How does a small helical protein hold on to a surface where greasy side chains sit among charges of both signs? Covering the greasy parts releases water, which helps, but covering a charge is costly unless it gets a partner. That is the problem posed by this site on the pentacotripeptide-repeat region of a PRORP domain-containing protein from Aquilegia coerulea.

Target sequence: MTQNGYQPTLLLANRLLLMYVSCGRLDSAHQLFDKMLLKDSIIWATMIVGHFDNGEHVETLTLFKLIQEQCGLLEDASMWGLIVDCVLRACIQTGDFELGTQIHGLVLKMDKRIFNKGGGCSDDLFIGSLLINFIGKLGCISSARCIFDKVELRDTVVWTNMIVVYSREEHFKEVLEVFKEMGRSGSEKNNFTLSSVIRACGRMGDGRGGRQVHCNAIKLGIEWDQFVQCSLVDMYGKCGMVKDARKLFEMARGYEKRTNNLCWNAMLTGYAQNGFYNEAIKFLYEMQSNGVQPPESLLNQVRIDCGN

Starting minibinder, 66 residues: MTVKELARKFRRDHPRPVSEETRQDRRDILDIVYNADGGDMEIPDRLMRLVYRSMRNLYEKDQAAQ

Computed backbone of the complex, before any changes:
């Protein structure tokens, strides 16, 4: 029985495929794959993961389309999730919005457990977070919201992805609404969460809300994060709170020898947009003396704002 | 994660005895990845997940056959 009783053809074929894709021999992998009469979920997953890891994103998508034509949906949940992860990421890299949308529809039909698997599960793919991020990158905010509403147990990643989607699409009122809801849930916030909310406060001119989020960053011990700091400087400047913006800029500069160019640019913009033209010009000289060169577009905007 | 670390993690997660044939099949899979990745280097995350799940499928088939 051991000589030929335990599906040795599929096991041997899987080992050979794994060898070929691990060595980057994708032509050899295809030759073997095309000869096989029977292909299980492991064989399909090996081909898809192998092509994705070798940077062959178009072929990754071609293999997925072939699954749909020959097999429909695979029943092995753990391999299926890995396949979908690779294919969604390949859709992002190639810009194949139509296939990504089809995968979204298929996942919604297959198993609602995908959206509600507990946070922190390391061995299972929790595809809801991936779909929100993918659909958000395509600009399909209503579809991302639909998925978000279907996730019953939301972790930090799900909340933050939805906030980032709303912020990217400039739905700043909705950013603040979801952030408030996130606060009620008790989910942990991160630097991406707060940077997106701070940006929304600045764009809405909500200085009071921005100050509250600044306090949140301090309580969480992440106010020193470079992107949080730059977002705060920009928010205070946009809200007309130029003294607060300058104070924060000086604190960040004093602690680090190299201050982020984005912080320098945000402070300059804060002066110019609020009519502090003498201060803007002085600050521009200060930038130059520190080896910081603002982009030409920013210089032109400062000249326009200053009447030059 | 290295191949050796993956092998240790898998053994901790799946302590029940398996047939010698299944044990050898797992060693063969791990040896393929080890030799392809130049030994002790970290393996890509998705390849690691594929290998772990492939070995788990062998383990589950072996346990069901007993």
């Amino acid at each position: 029985m051991t000589q030929n009783g335990y599906q040795p053809t599929l096991l041997l074929a899987n080992r050979l495929l794994l060898m070929y894709v691990s060595c980057g021999r994708l032509d050899s992998a295809h030759q073997l794959f095309d000869k096989m009469l029977l292909k299980d979920s492991i064989i399909w997953a090996t081909m898809i993961v192998g092509h994705f890891d070798n940077g062959e994103h178009v072929e990754t998508l071609t293999l997925f389309k072939l699954i749909q034509e020959q097999c429909g949906l695979l029943e092995d949940a753990s391999m299926w999730g890995l396949i979908v992860d690779c294919v969604l990421r390949a859709c992002i890299q190639t810009g194949d919005f139509e296939l990504g949308t089809q995968i979204h529809g298929l996942v919604l039909k297959m198993d609602k457990r995908i959206f509600n698997k507990g946070g922190g599960c390391s061995d299972d793919l929790f595809i809801g977070s991936l779909l929100i991020n993918f659909i958000g990158k395509l600009g399909c905010i209503s579809s991302a919201r639909c998925i978000f509403d279907k996730v019953e147990l939301r972790d930090t990643v799900v909340w933050t992805n939805m906030i980032v989607v709303y912020s990217r699409e400039e739905h700043f009122k909705e950013v603040l609404e979801v952030f408030k809801e996130m606060g009620r849930s008790g989910s942990e916030k991160n630097n991406f969460t707060l940077s997106s909310v701070i940006r929304a406060c600045g764009r809405m001119g909500d200085g009071r809300g921005g100050r509250q989020v600044h306090c949140n960053a301090i309580k969480l011990g992440i106010e020193w994060d470079q992107f949080v700091q730059c977002s705060l400087v920009d928010m205070y400047g946009k809200c007309g709170m130029v003294k607060d913006a300058r104070k924060l800029f000086e604190m960040a500069r004093g602690y680090e020898k190299r201050t982020n160019n984005l912080c320098w640019n945000a402070m300059l913009t804060g002066y110019a947009q609020n009519g502090f033209y003498n201060e803007a010009i002085k600050f521009l000289y200060e930038m130059q003396s520190n080896g910081v060169q603002p982009p030409e577009s920013l210089l032109n905007q400062v000249r326009i704002d200053c009447g030059n | 994660m290295t191949v050796k670390e993956l092998a240790r993690k898998f053994r901790r997660d799946h302590p029940r005895p398996v047939s010698e044939e299944t044990r050898q099949d797992r060693r063969d899979i791990l040896d393929i990845v080890y030799n392809a990745d130049g030994g002790d280097m970290e393996i890509p995350d998705r390849l690691m997940r594929l290998v772990y799940r492939s070995m788990r499928n062998l383990y589950e088939k072996d346990q069901a056959a007993q």

All structures here, and all verdicts on whether a swap strengthens, weakens or maintains binding, are computed rather than measured. Each round compares a variant with the best design so far.

## Round 1: R53L

Q: In which direction does R53L push predicted binding?

A: Upward, by a lot. In the binder's third helix, Arg53 rests against target Met79. Leucine keeps that contact and adds target Ser78 and Leu82. Nearby, binder Arg49 picks up target Leu125, while binder Leu50 loses Met79. A compact, oily side chain probably suits this largely nonpolar patch better than a charged one. R53L is carried forward.

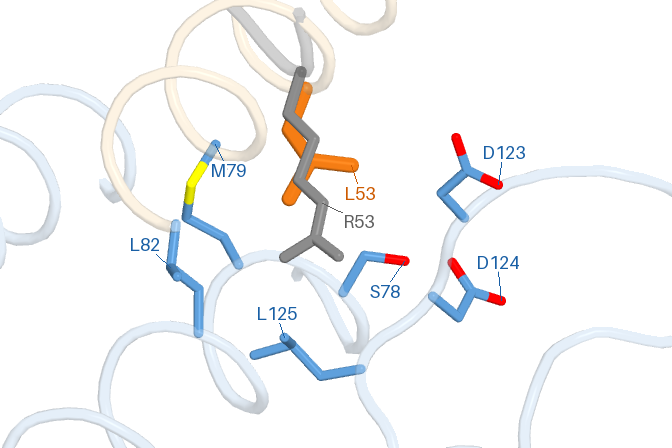
R53L, with the old side chain in gray, the new one in orange, and target residues including Ser78, Met79 and Leu82 in blue. Each close-up shows one of several predicted models, with close polar atoms joined by dashes; the text goes by what most predictions agree on, which may be fewer bonds.

## Round 2: D25N

Q: Would D25N tighten or loosen the modelled grip on the target?

A: Neither, likely. Asp25, in the binder's second helix, forms a salt bridge with target Arg15. Asparagine hydrogen-bonds to the same arginine and also meets target Leu11, which may offset the lost charge. Binder Arg49 loses touch with target Leu125. The swap is not kept.

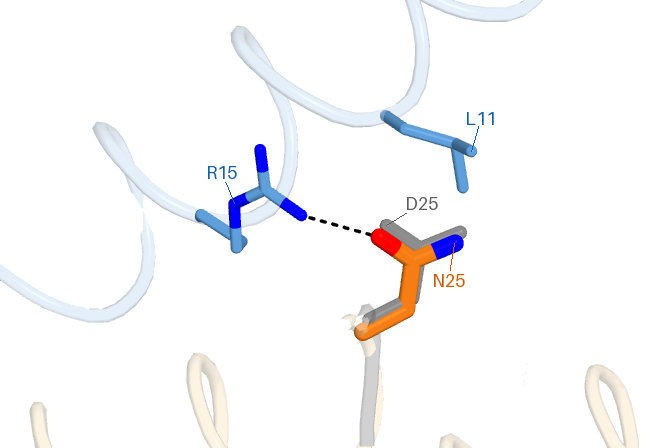
D25N with target Leu11 and Arg15.

## Round 3: E21I

Q: Is E21I likely to hurt the interaction with the target?

A: Yes, it is predicted to hurt. Neither glutamate nor isoleucine makes steady contact with the target from this spot in the binder's second helix, so the contacts don't explain the drop. Glu21 stays.

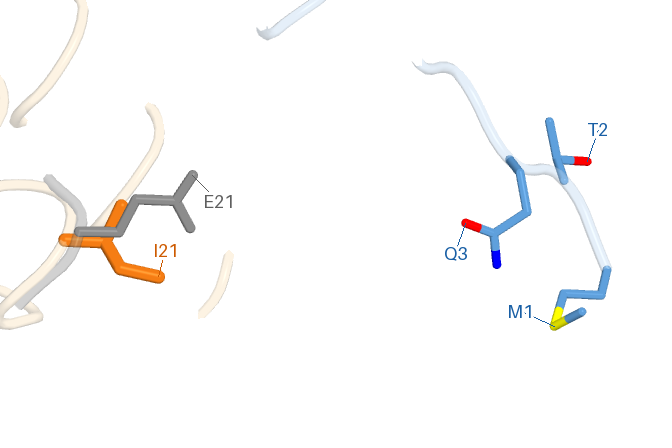
E21I with target Met1, Thr2 and Gln3.

## Round 4: S54M

Q: Evaluate S54M: better binder, worse binder, or equivalent?

A: A better binder, by prediction. Ser54, in the binder's third helix, only grazes target Ile42 and Met79. Methionine settles against target Leu18 and Ile42, and its long, flexible side chain plausibly fills nonpolar space that serine leaves open. S54M joins R53L in the best design so far.

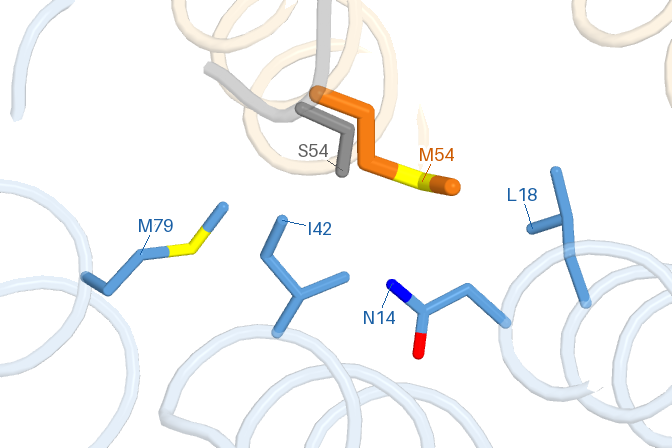
S54M with target Asn14, Leu18, Ile42 and Met79.

## Round 5: R46A

Q: Which way does R46A move computed binding?

A: Nowhere; it stays about level. Arg46, in the binder's third helix, lies against target Phe52, Leu82, Cys86 and Arg89. It forms a salt bridge with target Asp85, but also sits close to the like charge of Arg89. Alanine only brushes the surface.

Elsewhere, binder Pro44 meets target Asp53, the backbone of binder Leu47 hydrogen-bonds to that aspartate, and binder Asn57 hydrogen-bonds to target Asp76. These gains and the relieved repulsion may balance the losses. The swap is set aside.

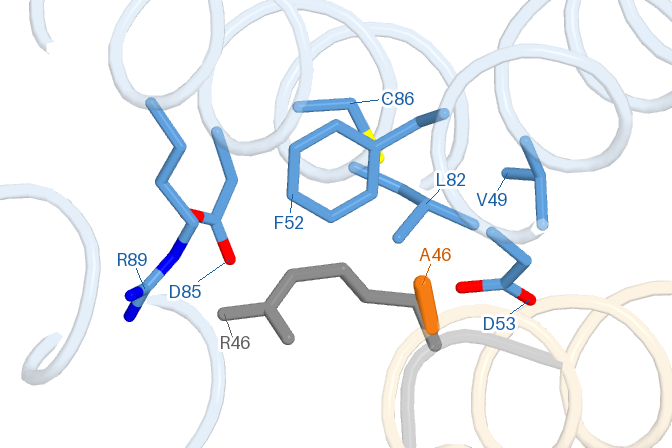
R46A with target residues including Phe52, Asp53, Asp85 and Arg89.

## Round 6: D25N

Q: With Met54 now in the binder, would D25N tighten or loosen the grip?

A: Neither, the prediction says. Binder Asp25 again gives up its salt bridge with target Arg15, and asparagine supplies a hydrogen bond to it plus contact with target Leu11. A neutral polar partner seems sufficient here. The best design so far is unchanged.

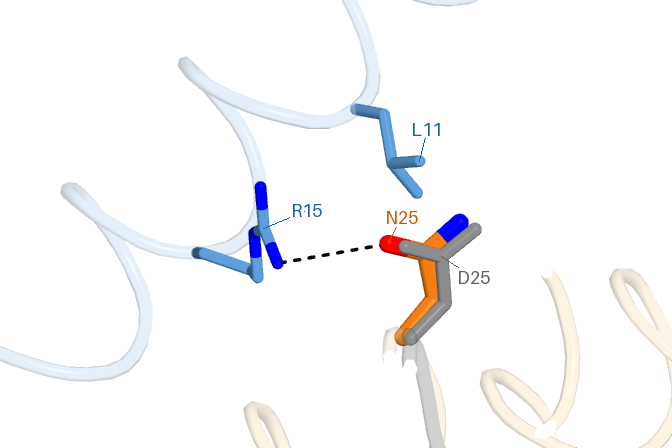
D25N beside target Leu11 and Arg15.

## Round 7: M48R

Q: Should we expect M48R to hurt the interaction?

A: No, predicted binding stays about the same. Met48, in the binder's third helix, leans on target Asp123, and arginine turns that contact into a salt bridge. Meanwhile, binder Val33 loses contact with target Leu18. Charges give up water to pair, which may be why the new bridge brings no net gain. Met48 stays.

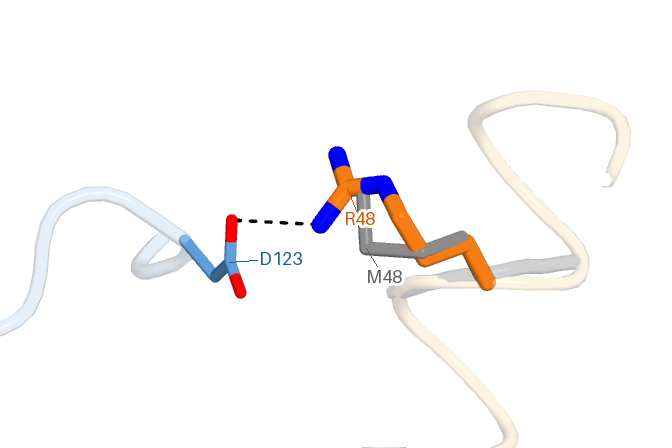
M48R with target Asp123.

## Round 8: D28E

Q: Does D28E make a better binder, a worse one, or an equivalent?

A: Equivalent, as modelled. Asp28, in the binder's second helix, sits against target Arg15 and forms a salt bridge with it. Glutamate does both too, so the pairing apparently has room for an extra carbon. The swap is not kept.

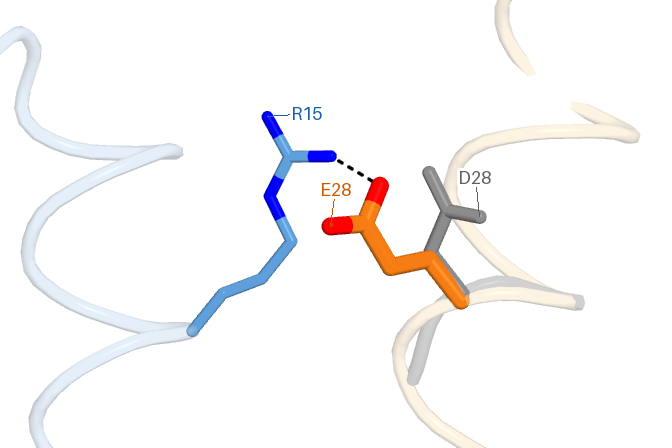
D28E with target Arg15.

## Round 9: D25K, R46N and R56K

Q: In which direction do D25K, R46N and R56K together push predicted binding?

A: Downward. In the binder's second helix, Lys25 touches target Leu11 but has no salt bridge to target Arg15, whose charge it now shares. In the third helix, Asn46 keeps only target Cys86 from arginine's former contacts. Further along, binder Arg56 hydrogen-bonds to target Ser78, whereas lysine merely skims target Lys117.

Any of these losses could contribute, and this round cannot separate them. None of the swaps is kept.

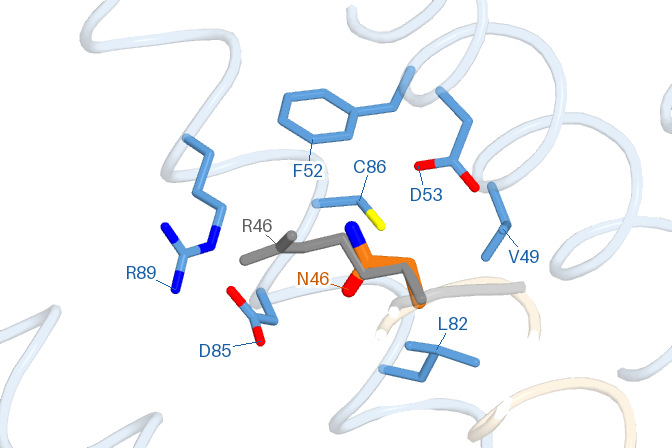
R46N with target residues including Phe52, Asp85, Cys86 and Arg89.

## Round 10: M48H

Q: Would M48H tighten or loosen the computed grip?

A: Loosen it. Binder Met48 rests on target Asp123, while histidine finds no lasting partner on the target. Its shorter, stiffer side chain may fit this position less well than flexible methionine or arginine, though the contacts don't establish that. Met48 stays.

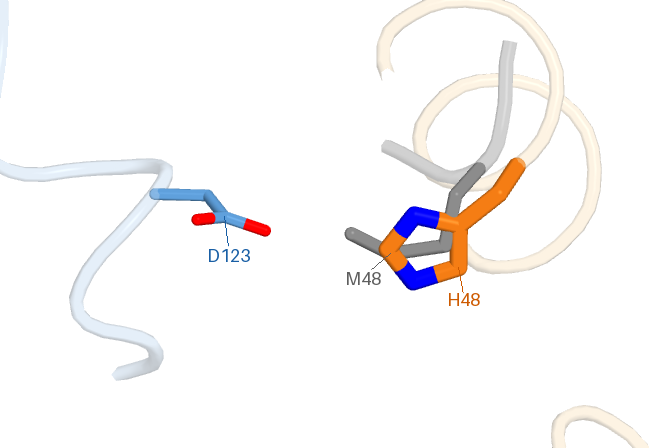
M48H with target Asp123.

## Round 11: D28I

Q: Is D28I likely to harm the interaction?

A: No, modelled binding is about the same. Isoleucine at binder position 28 loses the salt bridge with target Arg15 but still lies against it. Aspartate, glutamate and isoleucine all fare alike, which suggests that this position can do without a charge. Asp28 stays.

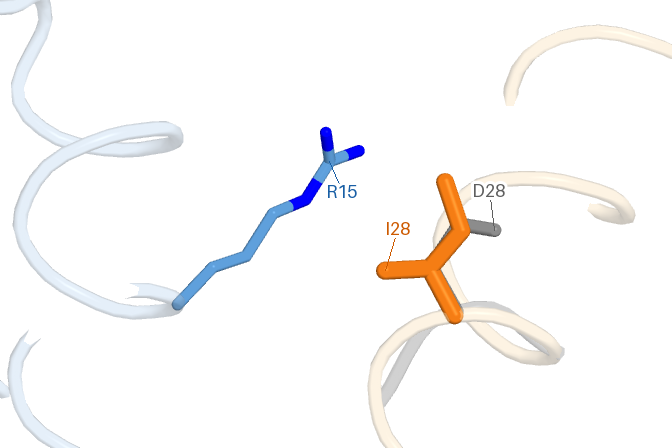
D28I with target Arg15.

## Round 12: V33R

Q: Evaluate V33R: better, worse, or equivalent?

A: A far worse binder, by prediction. Val33, in the binder's second helix, nestles against target Leu18. Arginine instead hydrogen-bonds to target Ser22. Binder Asp25 also loses its salt bridge with target Arg15 while gaining contact with target Leu11. A bulky, charged residue probably fits this nonpolar spot poorly and may disturb how the helix sits. Val33 stays.

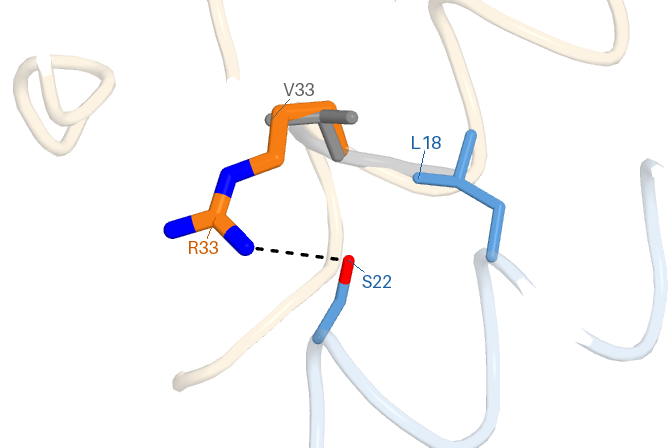
V33R with target Leu18 and Ser22.

## Round 13: M48K

Q: Where does M48K push predicted binding?

A: Nowhere much. Lysine at binder position 48 gives up methionine's contact with target Asp123 and forms no steady replacement. Histidine loses the same contact and fares worse, so that loss alone cannot explain its result. What methionine, arginine and lysine share is a long, flexible chain. The swap is not kept.

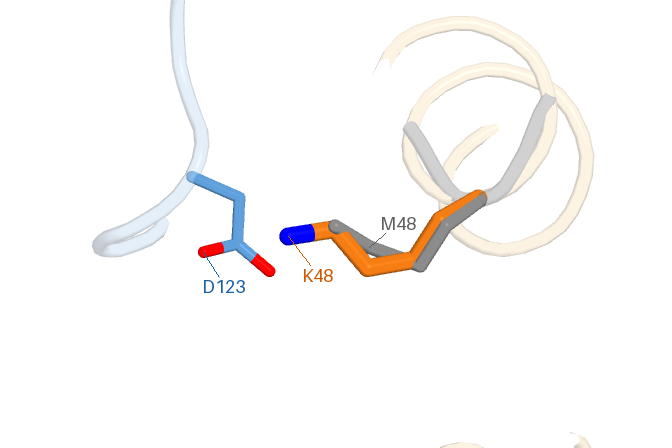
M48K with target Asp123.

## Round 14: D25N, D37L and R46A

Q: Would D25N, D37L and R46A together tighten or loosen the modelled grip?

A: Tighten it. Binder Asn25 replaces the salt bridge to target Arg15 with a hydrogen bond. Position 37, also in the binder's second helix, only grazes target Ser22 as either aspartate or leucine. Binder Ala46 sheds arginine's contacts, including the attraction to target Asp85 and repulsion from target Arg89, and tucks against target Val49.

Elsewhere, binder Ala36 gains target Cys23, binder Pro44 and the Leu47 backbone engage target Asp53, and binder Asn57 loses target Ile42. D25N and R46A each change little alone, and D37L is never tried alone, so the gain could come from Leu37 or from the combination. The contacts don't settle which. All three swaps are kept.

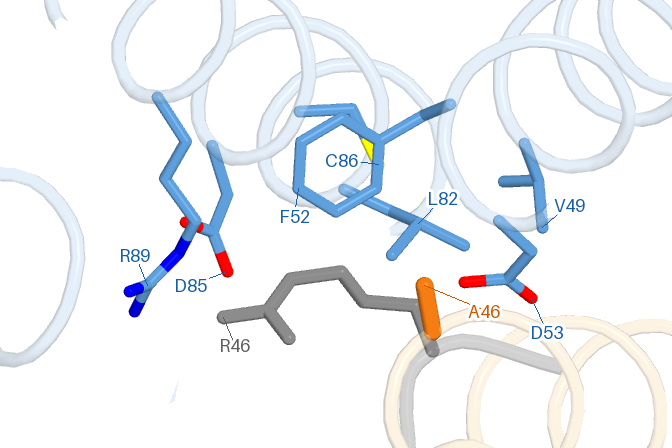
R46A with target residues including Val49, Asp53, Asp85 and Arg89.

## The best design overall

The round 14 variant, carrying D25N, D37L, R46A, R53L and S54M, comes out on top. It is predicted to bind far better than the start, and its interface is modelled with confidence.

Final sequence: MTVKELARKFRRDHPRPVSEETRQNRRDILDIVYNALGGDMEIPDALMRLVYLMMRNLYEKDQAAQ

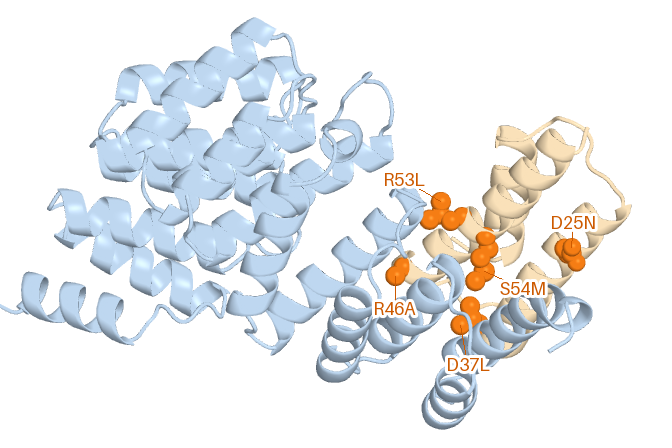
The final complex, with the target in pale blue, the binder in pale orange, and side chains that differ from the start as orange spheres.

## What this target wants

The predictions favor a nonpolar core shared between two binder helices. In the third helix, Leu53 covers target Met79 and Leu82, and Met54 reaches target Leu18 and Ile42. In the second, compact Val33 also meets Leu18. Binder Ile32 and Leu50 make broad contact too, though neither is varied.

Around that core, the predictions are more permissive. Facing target Arg15, binder position 25 takes aspartate or asparagine, and position 28 takes either acid or isoleucine. Position 46 can shrink to alanine, which does best alongside Asn25 and Leu37, and position 48 accepts long, flexible side chains. In the final model, binder Arg49, Arg56 and Asn57 add polar links to target Asp123, Ser78 and Asp76, respectively.

Above all, the predictions argue against arginine at binder position 33. They also disfavor histidine at 48, isoleucine at 21, and the combination of D25K, R46N and R56K.